# Side-chain edits in a minibinder against a DUF7079 protein

A tryptophan on one of the target's helices offers its broad indole ring to the binder, in a site that mixes nonpolar side chains with lysine, arginine and serine. The target is a DUF7079 domain-containing protein, possibly a single domain of it, and the binder is an 84-residue minibinder that meets it with two helices.

Target sequence: MNAQQLVDERGDLWLALAPLWLDREPSERDYAKMIDVIQQHNMSLKELEWMFRLEMAPVMSRHQLSVASEWRQFDDYKLMKQLVSHNLRLKGWRRKSWALFSSLTTMMVRHRWEALMSRLMVARGEL

Starting binder sequence: NEEADEQIMDVFLRYNVVMDPAADRYMRYVRGYEARRRARGEDGGSDPEDDAQLRRVTAAFAAFALAVFGKALKEIFEVLLAHQ

All structures and binding effects here come from computation rather than experiment. Each round makes one edit to the working design, the best binder so far, and is judged against it.

## Round 1: D20Q

Binder D20, in helix 1, forms salt bridges with target R53 and R110, lies against R110 and hydrogen-bonds to S103, but sits near the target's like-charged E49. What happens when it becomes a neutral glutamine?

Computed binding goes down sharply, and D20 stays. Q20 keeps only the packing against R110, and new hydrogen bonds from binder N16 to target R53 and the S103 backbone do not compensate. Attraction to the arginines probably outweighs any repulsion from E49.

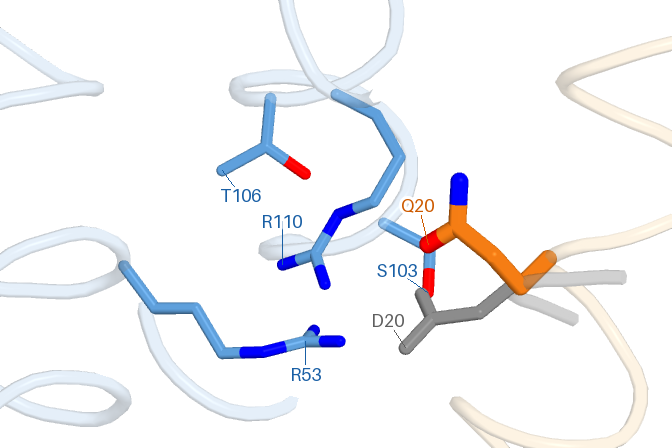
D20Q is shown with the old side chain in gray, the new one in orange, and target R53, S103, T106 and R110 in blue. These views use one predicted model apiece and draw its polar contacts as dashes; the text goes by what most predictions agree on, which may be fewer bonds.

## Round 2: F69Y

In helix 2, binder F69 rests against target L100 and F101. How does the design respond to tyrosine, which adds a hydroxyl to the ring?

The modelled interaction gets stronger, and F69Y enters the working design. Y69 keeps both contacts and also reaches target L104, while binder R31 gains a hydrogen bond to target H111. Fuller coverage of the nonpolar patch may explain the gain, though the distant bond could contribute.

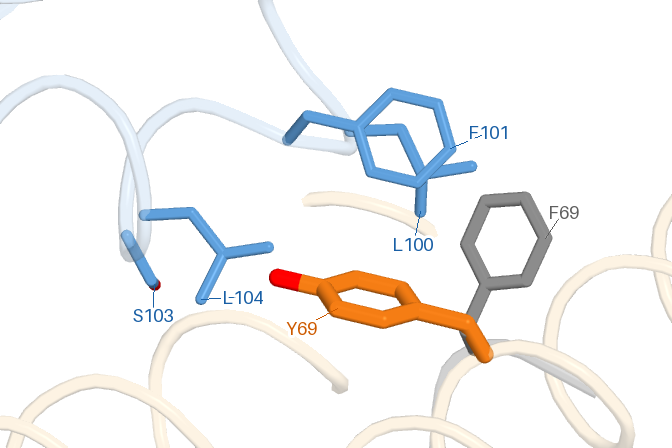
F69Y appears with target L100, F101, S103 and L104.

## Round 3: M19L

Binder M19, in helix 1, only grazes target S103 and L104. Does a shorter, branched leucine make a difference?

The edit is predicted to be neutral and is not kept. L19 settles against S103, but packing against a small polar residue probably buries little nonpolar surface.

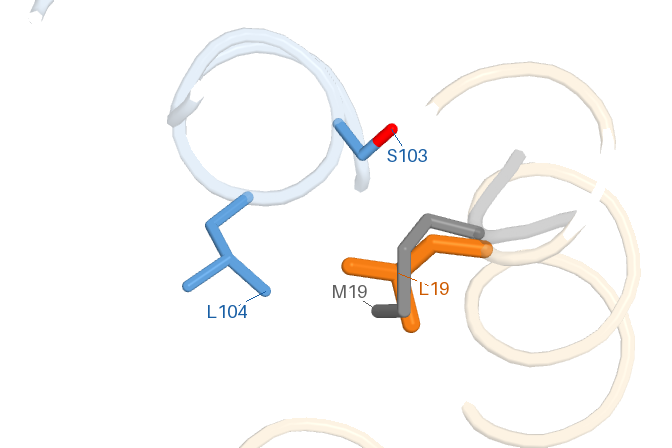
M19L is drawn beside target S103 and L104.

## Round 4: D20T

In the working design, binder D20 has a salt bridge to target R53 and a hydrogen bond to S103. What follows from using threonine, which is short and polar but uncharged?

This variant is far inferior by the score, so aspartate remains. T20 still bonds to S103, but the salt bridge is gone. With both neutral replacements faring badly, the negative charge seems to be what matters.

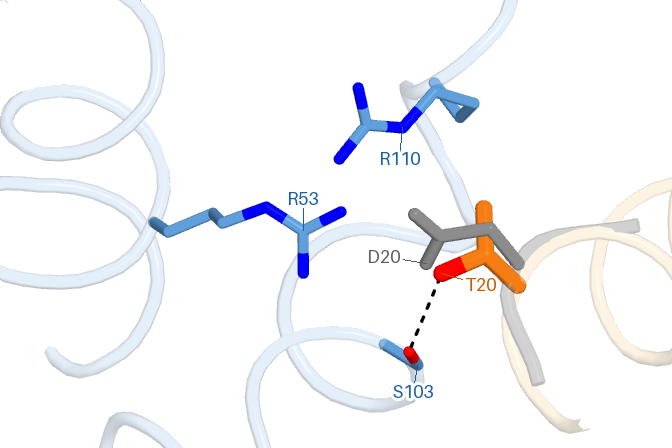
D20T is shown with target R53, S103 and R110.

## Round 5: D24W

One turn further along helix 1, binder D24 just brushes target R110. What does a large tryptophan do here?

The modelled interaction gets much weaker, and the edit is dropped. W24 lies against target H111, while binder R31 loses its packing there. Binder Y26 and I8 also lose their contacts with target M107 and W93, respectively. Binder D10 gains a salt bridge to target K46 and binder N16 meets target R53, but binder D20 nears the target's negative E49. Such widespread changes suggest that the bulky ring shifts the whole helix.

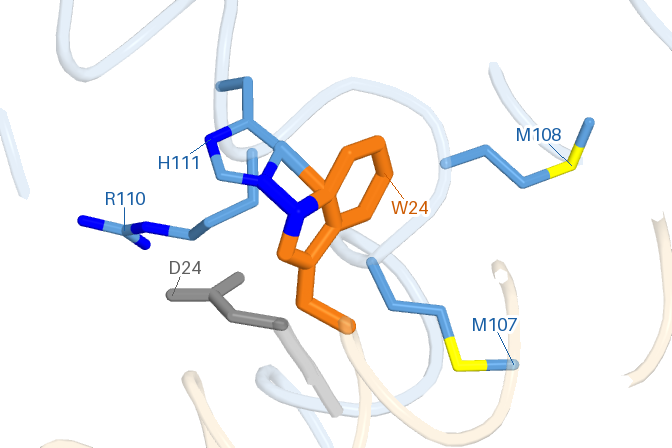
D24W appears among target M107, M108, R110 and H111.

## Round 6: L13I

Binder L13, in helix 1, leans on target W50. Does it matter if isoleucine moves the branch closer to the backbone?

Computed binding holds about steady, and L13 is retained. I13 makes only glancing contact with W50, so close packing at this spot appears to count for little.

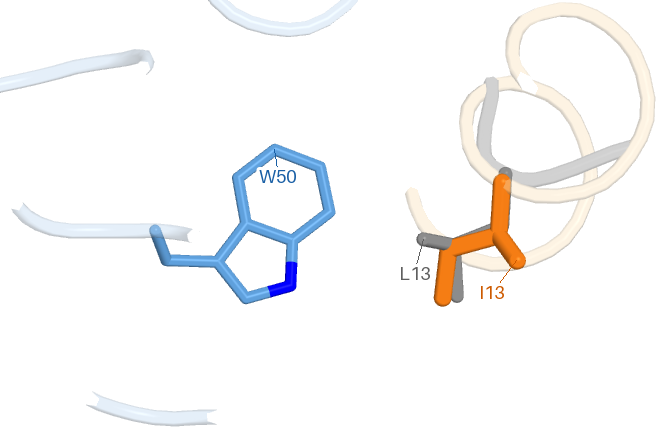
L13I is drawn next to target W50.

## Round 7: D24E

Binder D24 is barely within reach of target R110. What comes of glutamate, with the same charge on a longer arm?

The two designs are about level by the score, so D24 stays. E24 skims target R110 and H111 without forming a salt bridge, which may be why the extra reach adds nothing.

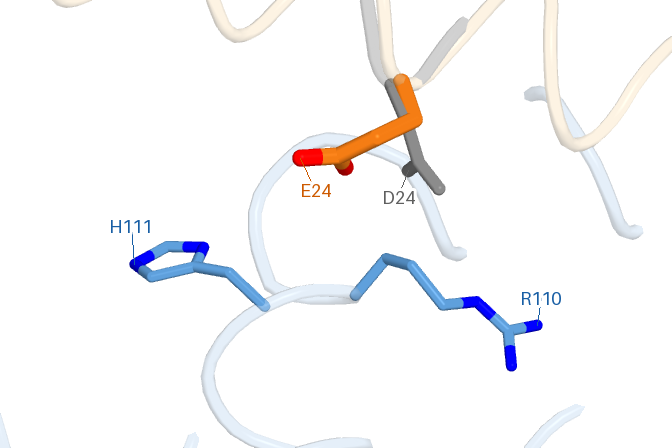
D24E is shown with target R110 and H111.

## Round 8: D5Q

Near the start of helix 1, binder D5 lies against target K96 and forms a salt bridge with it. How does uncharged glutamine compare?

The predicted effect is neutral, and the working design is unchanged. Q5 still lies against K96 and now hydrogen-bonds to it, while binder F12 loses contact with target A99. A neutral polar partner apparently serves this lysine about as well.

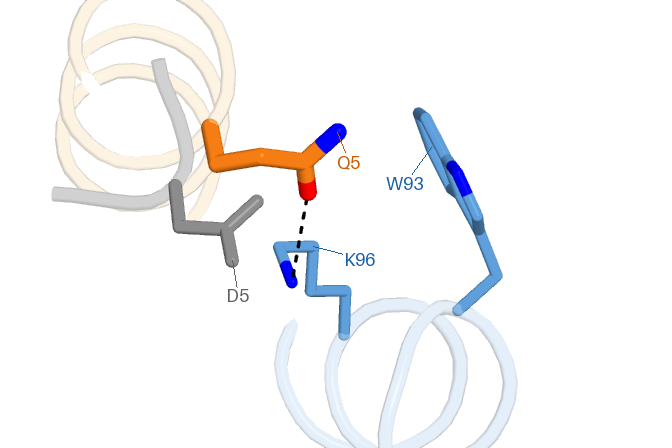
D5Q appears beside target W93 and K96.

## Round 9: L80T

Late in helix 2, binder L80 sits against target W93. What is the effect of a smaller, more polar threonine?

The modelled interaction is about as strong as before, and the edit is set aside. T80 has no lasting contact with the target, suggesting that the leucine's contact contributes little.

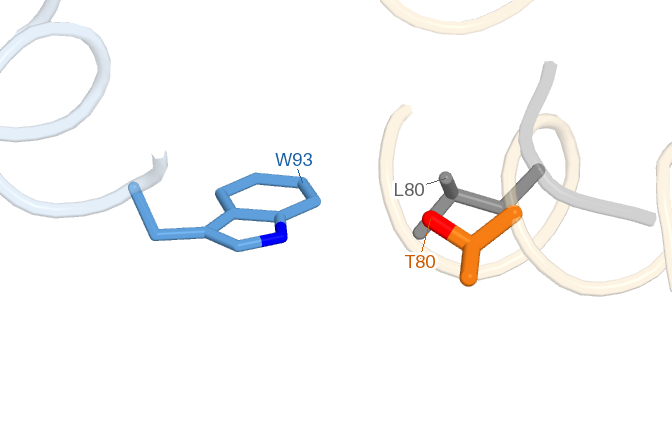
L80T is drawn with target W93.

## Round 10: L80F

Phenylalanine would put an aromatic ring where binder L80 meets target W93. How does that pairing fare?

Computed binding hardly moves, and leucine stays. F80 does rest against W93, but the ring seems to offer no more than the aliphatic side chain did.

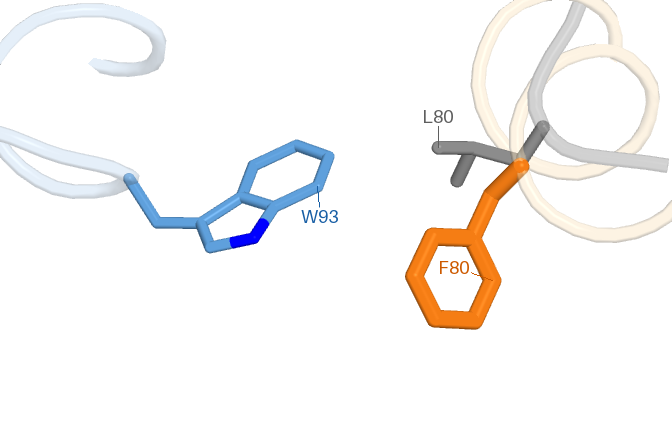
L80F is shown next to target W93.

## Round 11: D24S

Serine removes the charge from binder D24, with its faint contact to target R110. Does the prediction change?

This edit is predicted to be neutral and is not carried forward. S24 touches R110 just as lightly. Since aspartate, glutamate and serine perform alike, tryptophan's penalty more likely came from bulk than from lost charge.

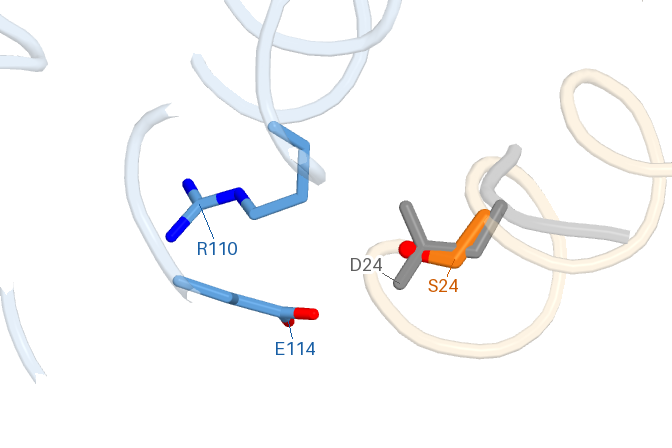
D24S appears with target R110 and E114.

## Round 12: L80W

What if binder L80, the neighbor of target W93, becomes a tryptophan itself?

The variant is neither superior nor inferior by the score, so L80 remains. W80 makes no stable target contact. Four different side chains now give similar results, whether or not they touch W93, which suggests a peripheral position.

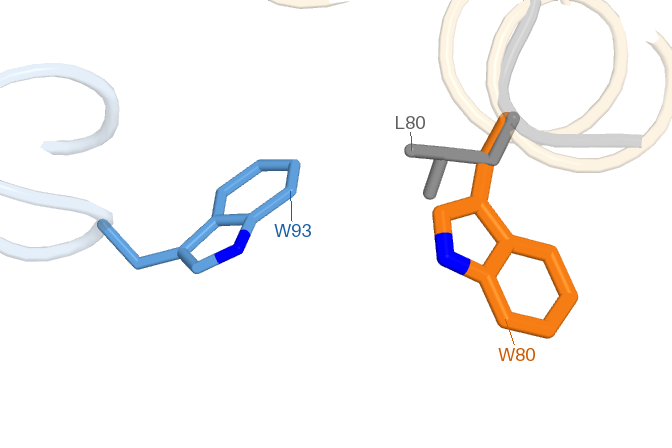
L80W is drawn with target W93.

## Round 13: F12I

Binder F12, in helix 1, is nestled against target K96, A99 and L100. What results from trading its ring for a smaller, branched isoleucine?

The edit is predicted to be beneficial and joins F69Y in the working design. I12 touches the same three residues, while binder N16 loses its hydrogen bond to target S103. The contacts do not explain the gain, though a compact side chain may fit more comfortably.

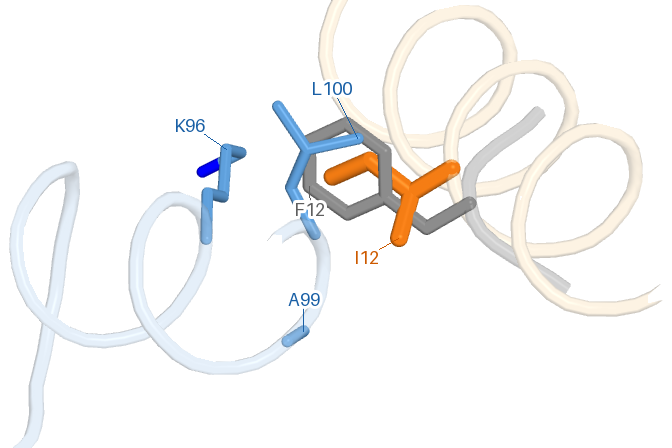
F12I is shown among target K96, A99 and L100.

## Round 14: I8E

Binder I8, in helix 1, makes nonpolar contact with target W93 and K96. How does a charged glutamate do in its place?

Computed binding stays much the same, and I8 is kept. E8 gives up W93 but remains against K96 and adds a salt bridge to it. The loss and the gain may roughly cancel.

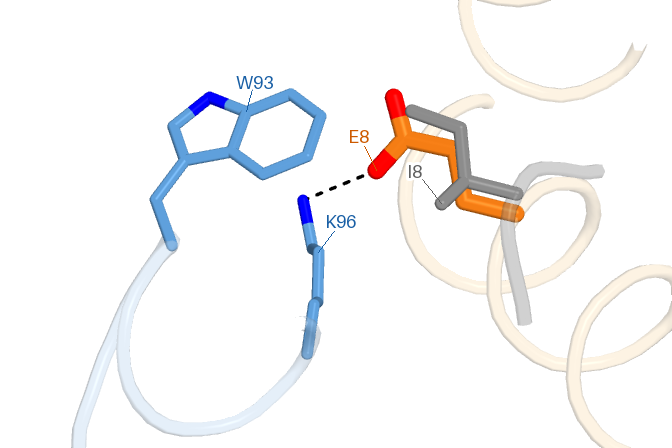
I8E appears beside target W93 and K96.

## Round 15: R28A

Binder R28, in helix 1, has no persistent contact with the target. Does trimming it to alanine matter?

The modelled interaction is essentially unchanged, so the edit is left out. A28 makes no steady contact either. Binder D20 gains packing, a salt bridge and a backbone hydrogen bond with target R110, a reminder that added contacts need not improve a prediction.

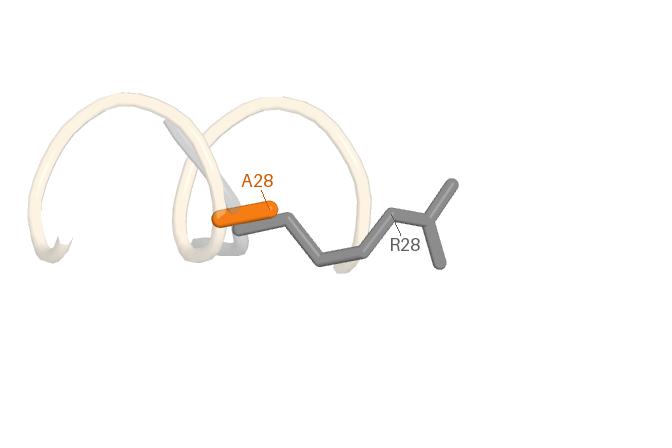
R28A is shown with no target residue near enough to draw.

## Round 16: M9F

In the working design, binder M9 of helix 1 lightly touches target K96 and A99. What does a rigid phenylalanine ring bring?

The result is a near tie by the score, and M9 stays. F9 lies against K96, which binder residues 5, 8 and 12 already contact, so there may be little left to gain.

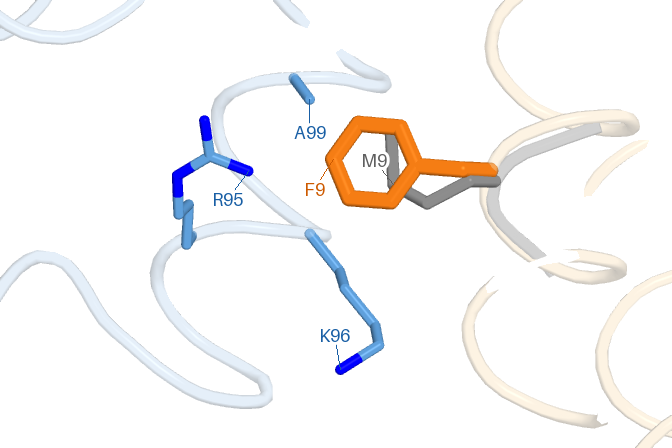
M9F is drawn with target R95, K96 and A99.

## The design with F69Y and F12I

The best design overall carries F69Y and F12I, and its computed binding is far stronger than that of the start.

Final binder sequence: NEEADEQIMDVILRYNVVMDPAADRYMRYVRGYEARRRARGEDGGSDPEDDAQLRRVTAAFAAFALAVYGKALKEIFEVLLAHQ

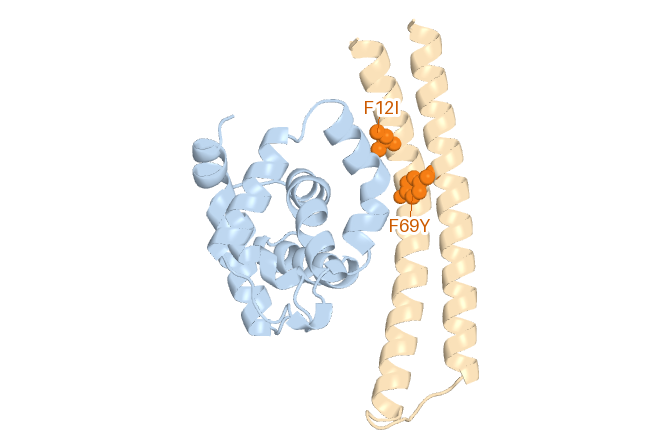
The whole final complex is shown with the target in pale blue, the binder in pale orange, and the side chains that differ from the start as orange spheres.

## What this target wants from a binder

In the confidently predicted final interface, binder I12, F61 and Y69 cover the target's nonpolar A99, L100, F101 and L104. Binder A23, Y26, M27 and F61 gather around target M107, while binder N16 and R31 hydrogen-bond to the target's A99 backbone and H111, respectively. Of these binder positions only 12 and 69 were varied, so the importance of the others is inferred from contacts alone.

The predictions favor isoleucine over phenylalanine at binder position 12, tyrosine over phenylalanine at 69, and a negatively charged aspartate at 20, facing target R53 and S103. They argue against neutralizing position 20 or placing a bulky ring at 24, where small or flexible polar side chains are tolerated. Binder positions 5, 8, 9, 13, 19, 28 and 80 accept the replacements tried with little change in computed binding.